Target, protein adenylyltransferase: MDALSLLGKNTDMIKRRFGVVKIGVFGSYARREAGEESDVDVLVEFEKGRSTFDNFMDILFYLEELLGKKVDLITTSGLDRHIRPYVEKEVVWL

Starting minibinder: MELAANMIIRYFKNKYGDRFERVLRFFVKWLDGLMEEEEDEDSEEYKFFKMLRELFIEYLRARQ

Computed backbone of the complex, before any changes:
């Protein structure tokens, strides 16, 4: 099962467990250009009060276990302003 | 301020074990985001984040 399908099947649990408003994939996986060794670029938006570093690391480690791949996790609030328009245009929200 | 940085490193070691250096690298990126949101480079919050970030980068460099 590919990373997008596996992540998609688990989005409801992720949202409930970690207090996530929305979760999406961008980068090579969103563009369908990913190779087998590509990191998975994931974007999350936390519910108010849930944007903590410990919660961020908990999700990161969960996603890497789930997907069996290295994950590059970014929050919507932490998204670099110079790349934000490009990421927001390409992200596939799940 | 070195005391605060050492306390944070100890916390990560206790909580994340062998993964603490990777966690610390992510925390440096987290501080970058906090500094960007603060915008006022003269604020005490910005100065604190910047100093912590510099101390953690030095800590990580010393372990190579």
């Amino acid at each position: 099962m590919d990373a997008l399908s596996l992540l998609g099947k688990n989005t409801d649990m992720i949202k409930r467990r970690f207090g996530v408003v929305k979760i999406g994939v961008f980068g090579s996986y969103a563009r369908r250009e990913a190779g087998e060794e590509s990191d998975v670029d994931v974007l999350v938006e936390f519910e108010k009060g849930r944007s903590t570093f410990d919660n961020f690391m908990d999700i990161l480690f969960y996603l890497e276990e789930l997907l069996g791949k290295k994950v590059d996790l970014i929050t919507t609030s932490g998204l670099d302003r110079h790349i934000r328009p490009y990421v927001e245009k390409e992200v596939v929200w799940l | 301020m070195e005391l605060a940085a050492n306390m944070i490193i100890r916390y990560f070691k206790n909580k994340y074990g062998d993964r603490f250096e990777r966690v610390l690298r992510f925390f440096v990126k987290w501080l970058d985001g906090l500094m960007e949101e603060e915008e006022d480079e003269d604020s005490e919050e910005y100065k604190f984040f910047k100093m912590l970030r510099e101390l953690f980068i030095e800590y990580l460099r010393a372990r190579q």

All structures and outcomes here are computed rather than measured, with each substitution judged from a prediction of the complex.

## Step 1: Tyr16→Ile

Q: What does Tyr16→Ile, in the binder's first helix, do to the design?

A: It is predicted to be very harmful. Tyr16 hydrogen-bonds to the target's Asp54 and lies against its Met57 and Phe61, whereas the isoleucine variant cannot be placed reliably on the target. A short, branched side chain probably cannot cover this nonpolar surface as the ring does. The starting design remains the parent sequence, on which the next step builds.

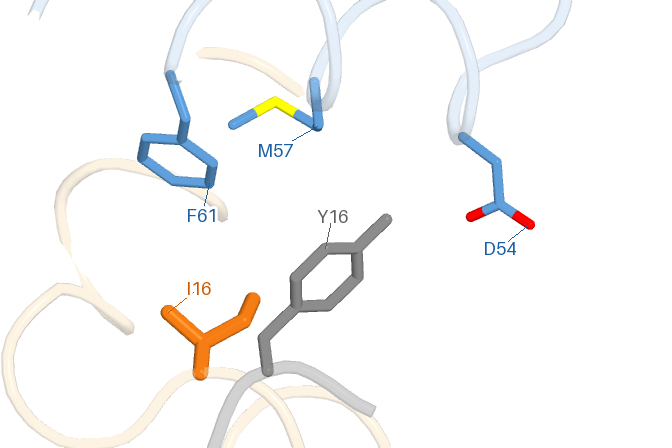
Tyr16→Ile, with the old side chain in gray, the new one in orange and the target's Asp54, Met57 and Phe61 in blue. Here and below, any dashes link polar atoms that lie close in one sampled model; some don't hold up in repeat predictions, and the text doesn't count them.

## Step 2: Arg19→Val

Q: How does the binder fare with Arg19→Val, in the loop after its first helix?

A: It ranks higher, and Val19 joins the parent sequence. Arg19 rests on the target's Phe61, while valine has no stable contact. Farther along, the binder's Glu36 gains packing with the target's Asp80 and Arg81 and a hydrogen bond to the Arg81 backbone. The benefit may therefore be indirect, arising from how the binder settles.

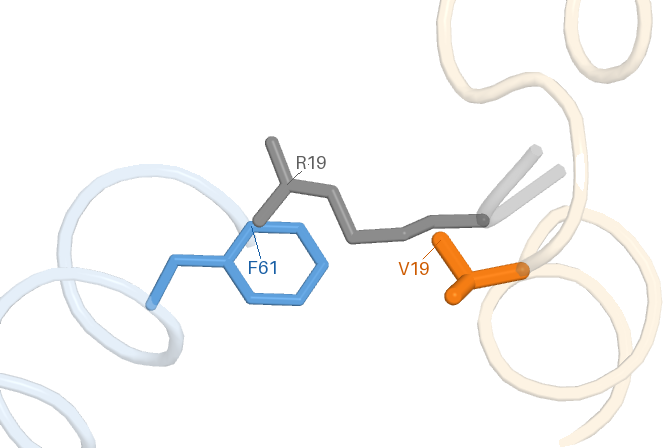
Arg19→Val beside the target's Phe61.

## Step 3: Phe26→Met

Q: What follows from Phe26→Met in the binder's second helix?

A: Predicted affinity is lower, so the substitution is dropped. Methionine meets the same target residues as phenylalanine (Phe53, Phe56, Met57 and Leu60), but the binder's Val23 loses touch with Met57. A flexible chain may hold this hydrophobic patch less firmly.

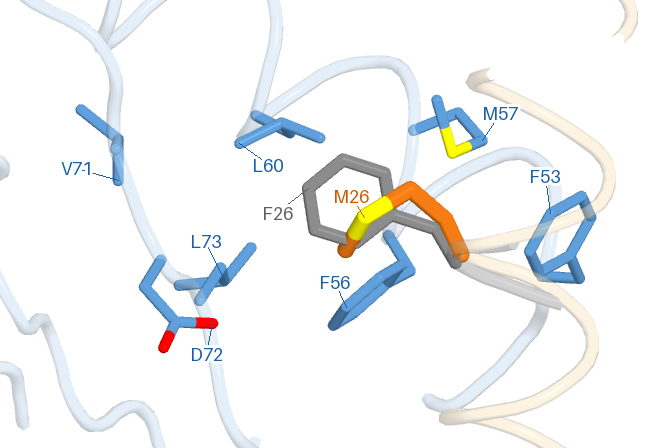
Phe26→Met with target residues including Phe53, Phe56, Met57 and Leu60.

## Step 4: Phe26→Val

Q: What happens with Phe26→Val at the same binder position?

A: It is predicted to boost binding and is carried forward. Though much smaller, valine still reaches the target's Phe53, Phe56, Met57 and Leu60, so the contacts alone do not explain the gain. Perhaps a compact, stiff side chain seats better here than either a bulky ring or a flexible methionine.

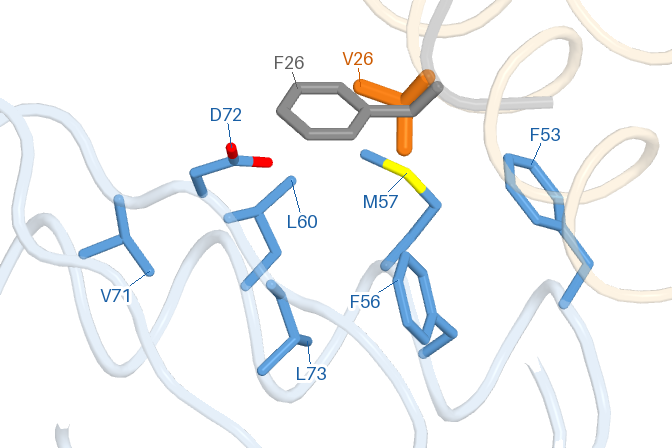
Phe26→Val with target residues including Phe53, Phe56, Met57 and Leu60.

## Step 5: Phe12→Leu and Arg22→Glu

Q: What is the joint effect of Phe12→Leu in the binder's first helix and Arg22→Glu in its second?

A: The pair is predicted to be harmless but brings no gain, and neither is kept. Leucine preserves Phe12's contact with the target's Phe53. Glutamate gives up Arg22's salt bridge to the target's Glu64 and finds no lasting partner, which suggests that this bridge contributes little.

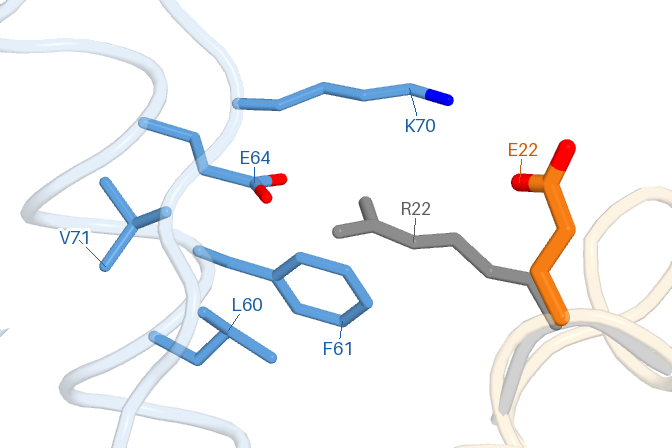
Arg22→Glu with target residues including Phe61, Glu64 and Lys70.

## Step 6: Tyr11→Lys

Q: Where does Tyr11→Lys, in the binder's first helix, leave the design?

A: It ranks about level with the parent sequence, which keeps Tyr11. The tyrosine hydrogen-bonds to the target's Asp54, while lysine only grazes that residue despite its complementary charge. The hydrogen bond appears dispensable.

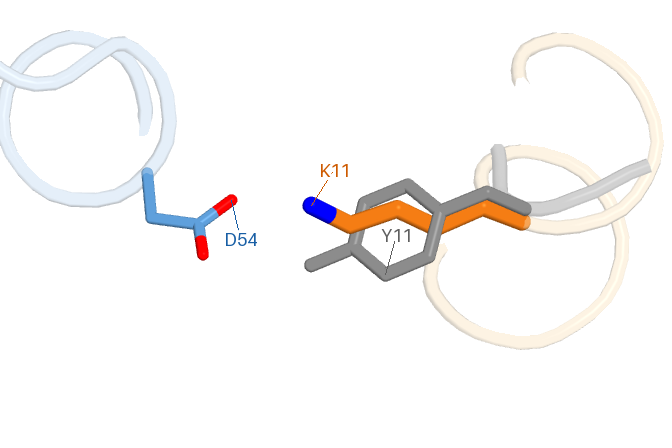
Tyr11→Lys beside the target's Asp54.

## Step 7: Tyr16→Lys and Trp30→Met

Q: How does the binder respond to Tyr16→Lys in its first helix together with Trp30→Met in its second?

A: Predicted affinity is far lower, and both substitutions are discarded. In the parent sequence, Tyr16 covers the target's Met57 and Phe61, and Trp30 spreads over its Ser51, Thr52, Phe53 and Phe56. The variant has no dependable modelled position on the target. Lost aromatic packing is a likely cause, though the share of each substitution is unknown.

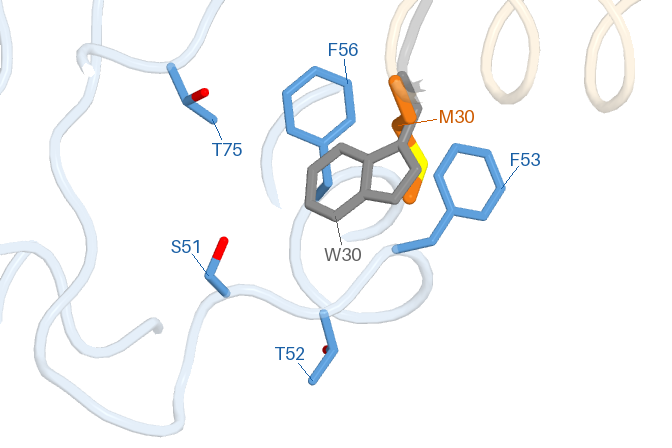
Trp30→Met, with the variant laid onto the earlier design's pose, near the target's Ser51, Thr52, Phe53 and Phe56.

## Step 8: Phe27→Lys and Glu37→Gln

Q: What comes of pairing Phe27→Lys with Glu37→Gln, both in the binder's second helix?

A: The pair is predicted to diminish binding and is not adopted. Lysine still touches the target's Phe53, as Phe27 does, but brings a charge toward a nonpolar surface. Glutamine stays against the target's Ser77 without Glu37's hydrogen bond, and the binder's Glu36 loses a salt bridge to the target's Arg84. Either substitution could be responsible.

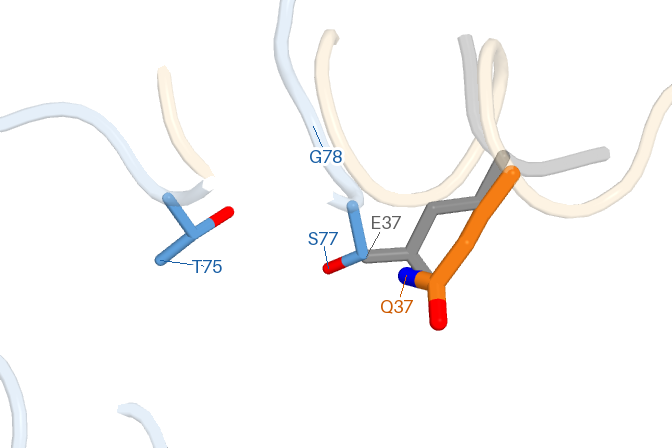
Glu37→Gln near the target's Thr75, Ser77 and Gly78.

## Step 9: Val23→Asn

Q: How does Val23→Asn, in the binder's second helix, compare with the parent sequence?

A: It ranks far lower, so Val23 stays. Valine nestles against the target's Phe53 and Met57, and with asparagine no convincing arrangement of the complex emerges. The two side chains are similar in size, so the likely problem is a polar amide among hydrophobic neighbours that cannot satisfy its hydrogen bonds.

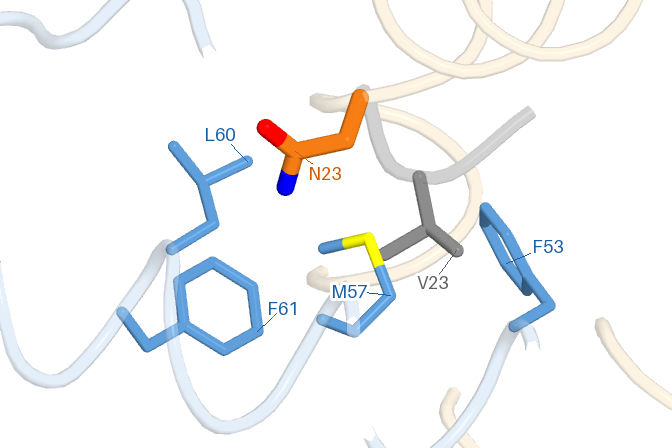
Val23→Asn, with the variant laid onto the earlier design's pose, near the target's Phe53, Met57, Leu60 and Phe61.

## Step 10: Glu36→Ala

Q: What is the effect of Glu36→Ala, late in the binder's second helix?

A: It is predicted to be harmful and is left out. Glu36 runs along the target from Gly78 to Arg81, hydrogen-bonds to the Arg81 backbone and forms salt bridges with Arg81 and Arg84, although it sits near the like charge of Asp80. Alanine merely brushes Gly78, and the binder's Glu37 loses its hydrogen bond to the target's Ser77. Any relief from repulsion seems too small to repay these losses.

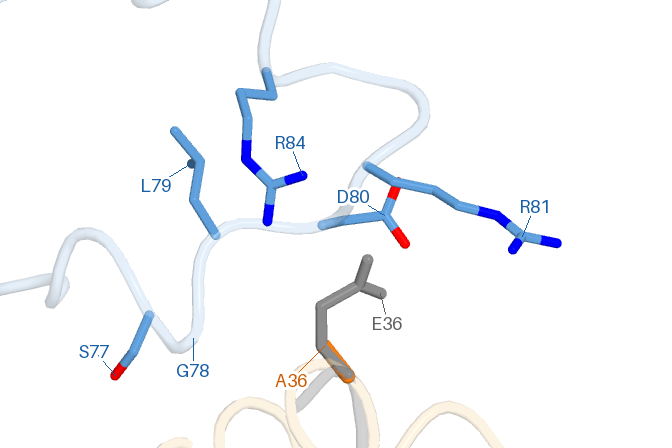
Glu36→Ala with the target's Ser77 through Arg81 and Arg84.

## Step 11: Val23→Phe

Q: What does Val23→Phe do in the binder's second helix?

A: It is predicted to diminish binding sharply, and the parent sequence stands. Phenylalanine keeps valine's contact with the target's Phe53 but not with Met57. The binder's Phe12 also leaves Phe53, its Glu36 loses the bridge to the target's Arg84, and its Arg22 gains contact with the target's Phe61. Such scattered changes suggest that the ring is too bulky and shifts the binder.

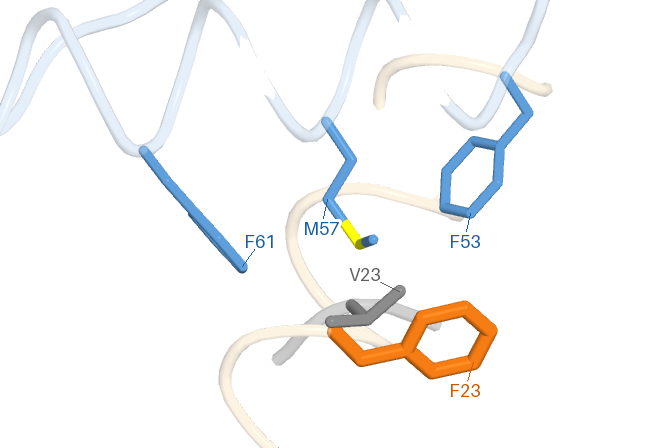
Val23→Phe beside the target's Phe53, Met57 and Phe61.

## Step 12: Phe27→Leu

Q: How does the design fare with Phe27→Leu in the binder's second helix?

A: Its predicted affinity is much lower, so Phe27 is retained. Both side chains touch the target's Phe53, and the visible loss is the distant salt bridge from the binder's Glu36 to the target's Arg84. Ring-to-ring packing may matter here. The contacts do not explain why leucine costs more than the lysine-containing pair in step 8.

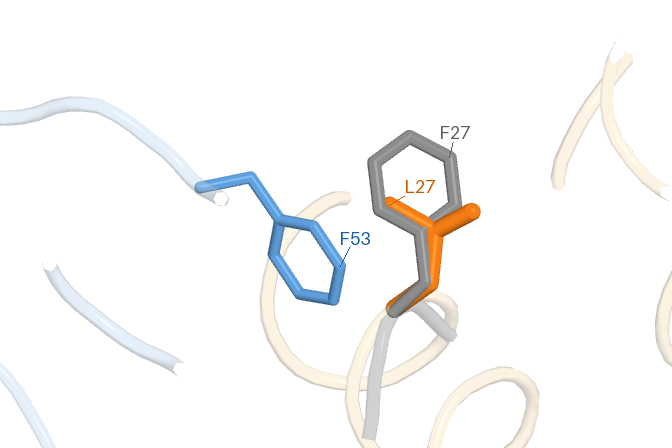
Phe27→Leu beside the target's Phe53.

## Step 13: Gly33→Gln and Glu36→Asn

Q: What happens when Gly33→Gln and Glu36→Asn are combined in the binder's second helix?

A: The combination is predicted to be helpful, and both enter the parent sequence. Gly33 only skims the target's Ser77 and Gly78, whereas glutamine lies against Ile74 and Gly78 and hydrogen-bonds to both the backbone and side chain of the target's Thr75.

The binder's Asn36 gives up glutamate's links to the target's Leu79, Arg81 and Arg84. It hydrogen-bonds to the Gly78 backbone and stays against Gly78 and Asp80 without a repelling charge. New hydrogen bonds and reduced repulsion could both contribute, so neither substitution can take sole credit.

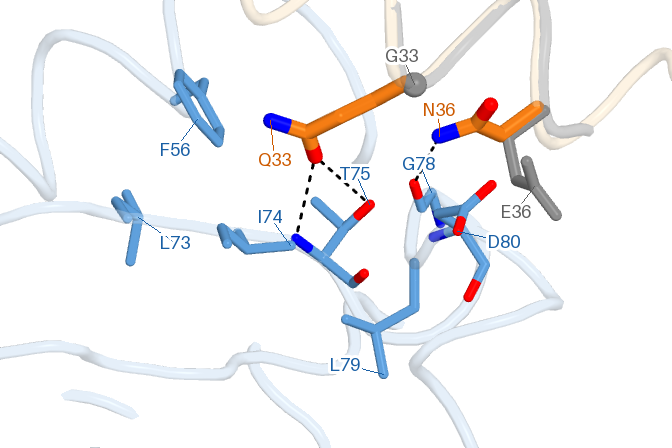
Gly33→Gln and Glu36→Asn with target residues including Ile74, Thr75, Gly78 and Asp80.

## Step 14: Val23→Ile

Q: Where does Val23→Ile, in the binder's second helix, place the design?

A: It ranks lower and is set aside. Isoleucine keeps valine's contacts with the target's Phe53 and Met57 and adds Phe61. The binder's Arg22 and Val26 also gain Phe61, and its Gln33 reaches the target's Phe56. However, the binder's Tyr16 comes off Phe61, its Tyr11 loses the hydrogen bond to the target's Asp54, and its Lys29 loses a salt bridge to the target's Asp72. Even one extra carbon seems to disturb the fit.

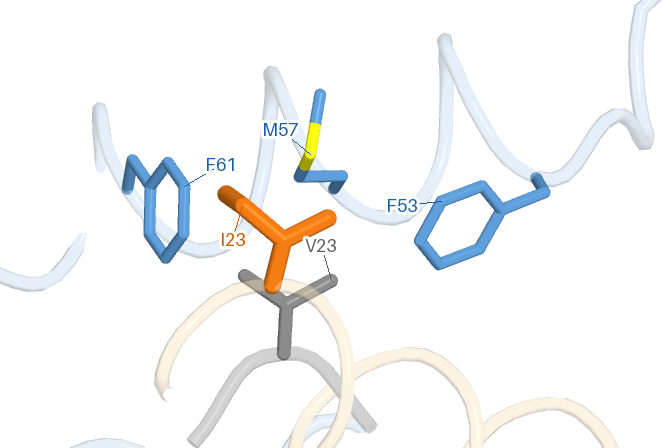
Val23→Ile beside the target's Phe53, Met57 and Phe61.

## Step 15: Trp30→Tyr and Glu39→Asp

Q: What results from Trp30→Tyr in the binder's second helix plus Glu39→Asp in the following loop?

A: Predicted affinity is about the same, and neither is carried forward. Like tryptophan, tyrosine rests on the target's Phe53 and Phe56, but it trades contact with Thr52 for a hydrogen bond to the Phe53 backbone. Neither acid at binder position 39 engages the target consistently. Another aromatic ring can apparently serve at position 30.

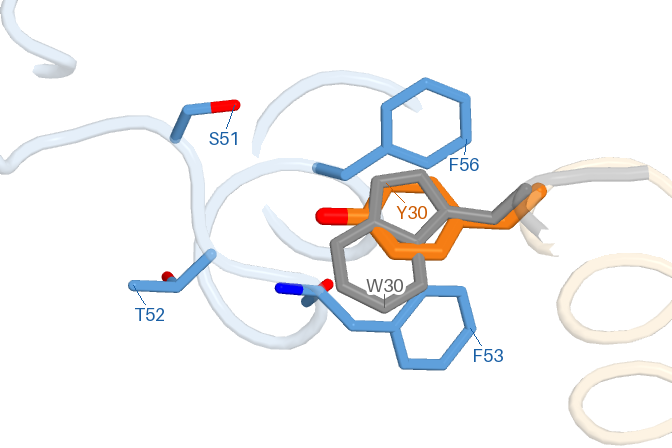
Trp30→Tyr near the target's Ser51, Thr52, Phe53 and Phe56.

## Step 16: Arg22→Tyr

Q: How does the binder respond to Arg22→Tyr, early in its second helix?

A: The substitution is predicted to be harmless, with no advantage, so Arg22 remains. Tyrosine replaces the salt bridge to the target's Glu64 with a hydrogen bond and leans on the target's Phe61. Together with step 5, this points to a position that accepts varied chemistry.

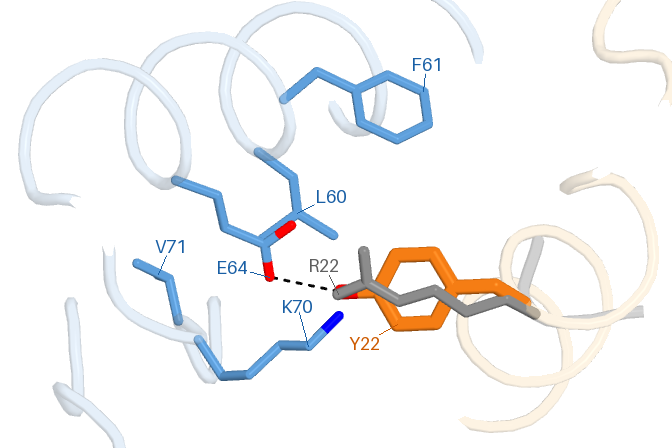
Arg22→Tyr with target residues including Leu60, Phe61 and Glu64.

## Step 17: Glu39→Asp

Q: What does the binder's loop substitution Glu39→Asp do on its own?

A: The design ranks about the same, and the parent sequence is unchanged. Glutamate has no persistent target contact, and aspartate makes only a glancing one with the target's Arg81. Shortening a peripheral side chain while keeping its charge probably alters little.

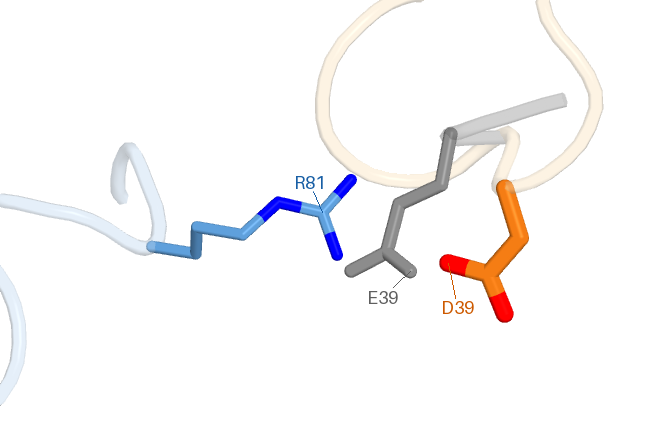
Glu39→Asp near the target's Arg81.

## Step 18: Tyr16→Arg

Q: What follows from Tyr16→Arg in the binder's first helix?

A: It is predicted to diminish binding greatly, so Tyr16 stays. Tyrosine covers the target's Met57 and Phe61, while arginine holds no stable contact. The binder's Tyr11 also loses its hydrogen bond to the target's Asp54. New contacts from the binder's Arg22 and Val23 to the target's Phe61, and from Gln33 to the target's Phe56, do not compensate. As in steps 1 and 7, the missing ring is a plausible cause.

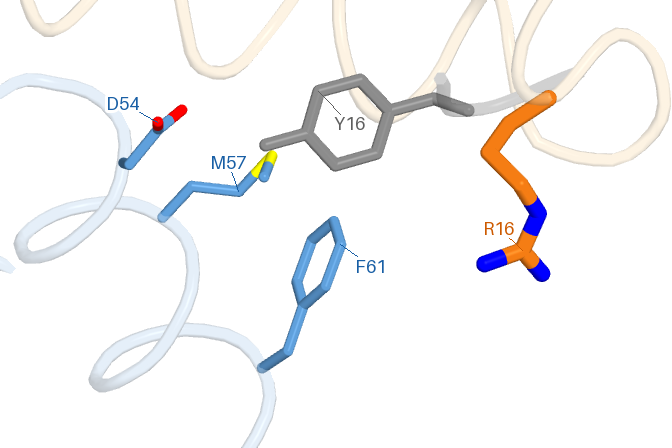
Tyr16→Arg near the target's Asp54, Met57 and Phe61.

## The resulting design

The best design carries Arg19→Val, Phe26→Val, Gly33→Gln and Glu36→Asn. It ranks far higher than the start, and its interface is predicted with confidence.

Final sequence: MELAANMIIRYFKNKYGDVFERVLRVFVKWLDQLMNEEEDEDSEEYKFFKMLRELFIEYLRARQ

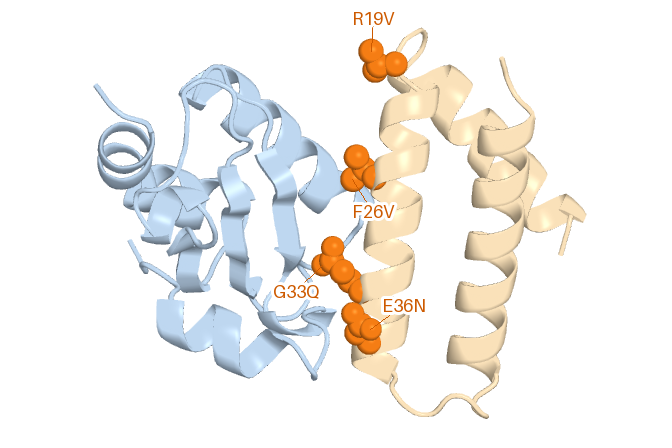
The whole final complex, with the target in pale blue, the binder in pale orange and the side chains that differ from the start as orange spheres.

## What this target wants from a binder

The predictions favor a close fit over the target's hydrophobic helix face of Phe53, Phe56, Met57, Leu60 and Phe61. On the binder, that means compact valines at positions 23 and 26, surrounded by aromatic rings: tyrosine at 16, phenylalanine at 27, and tryptophan or tyrosine at 30. Beside this patch, the target's stretch from Ile74 to Asp80 suits polar, hydrogen-bonding side chains, with the binder's Gln33 and Asn36 favored as a pair. Valine is preferred to arginine at binder position 19 despite lacking a stable contact, while positions 11, 12, 22 and 39 tolerate the substitutions tried.

The predictions argue against removing the binder's rings at 16 or 27, placing a polar or larger residue at 23, using methionine at 26, or trimming 36 to alanine. Even on the hydrophobic patch, they favor a side chain of suitable size and shape over one that simply touches more of the target.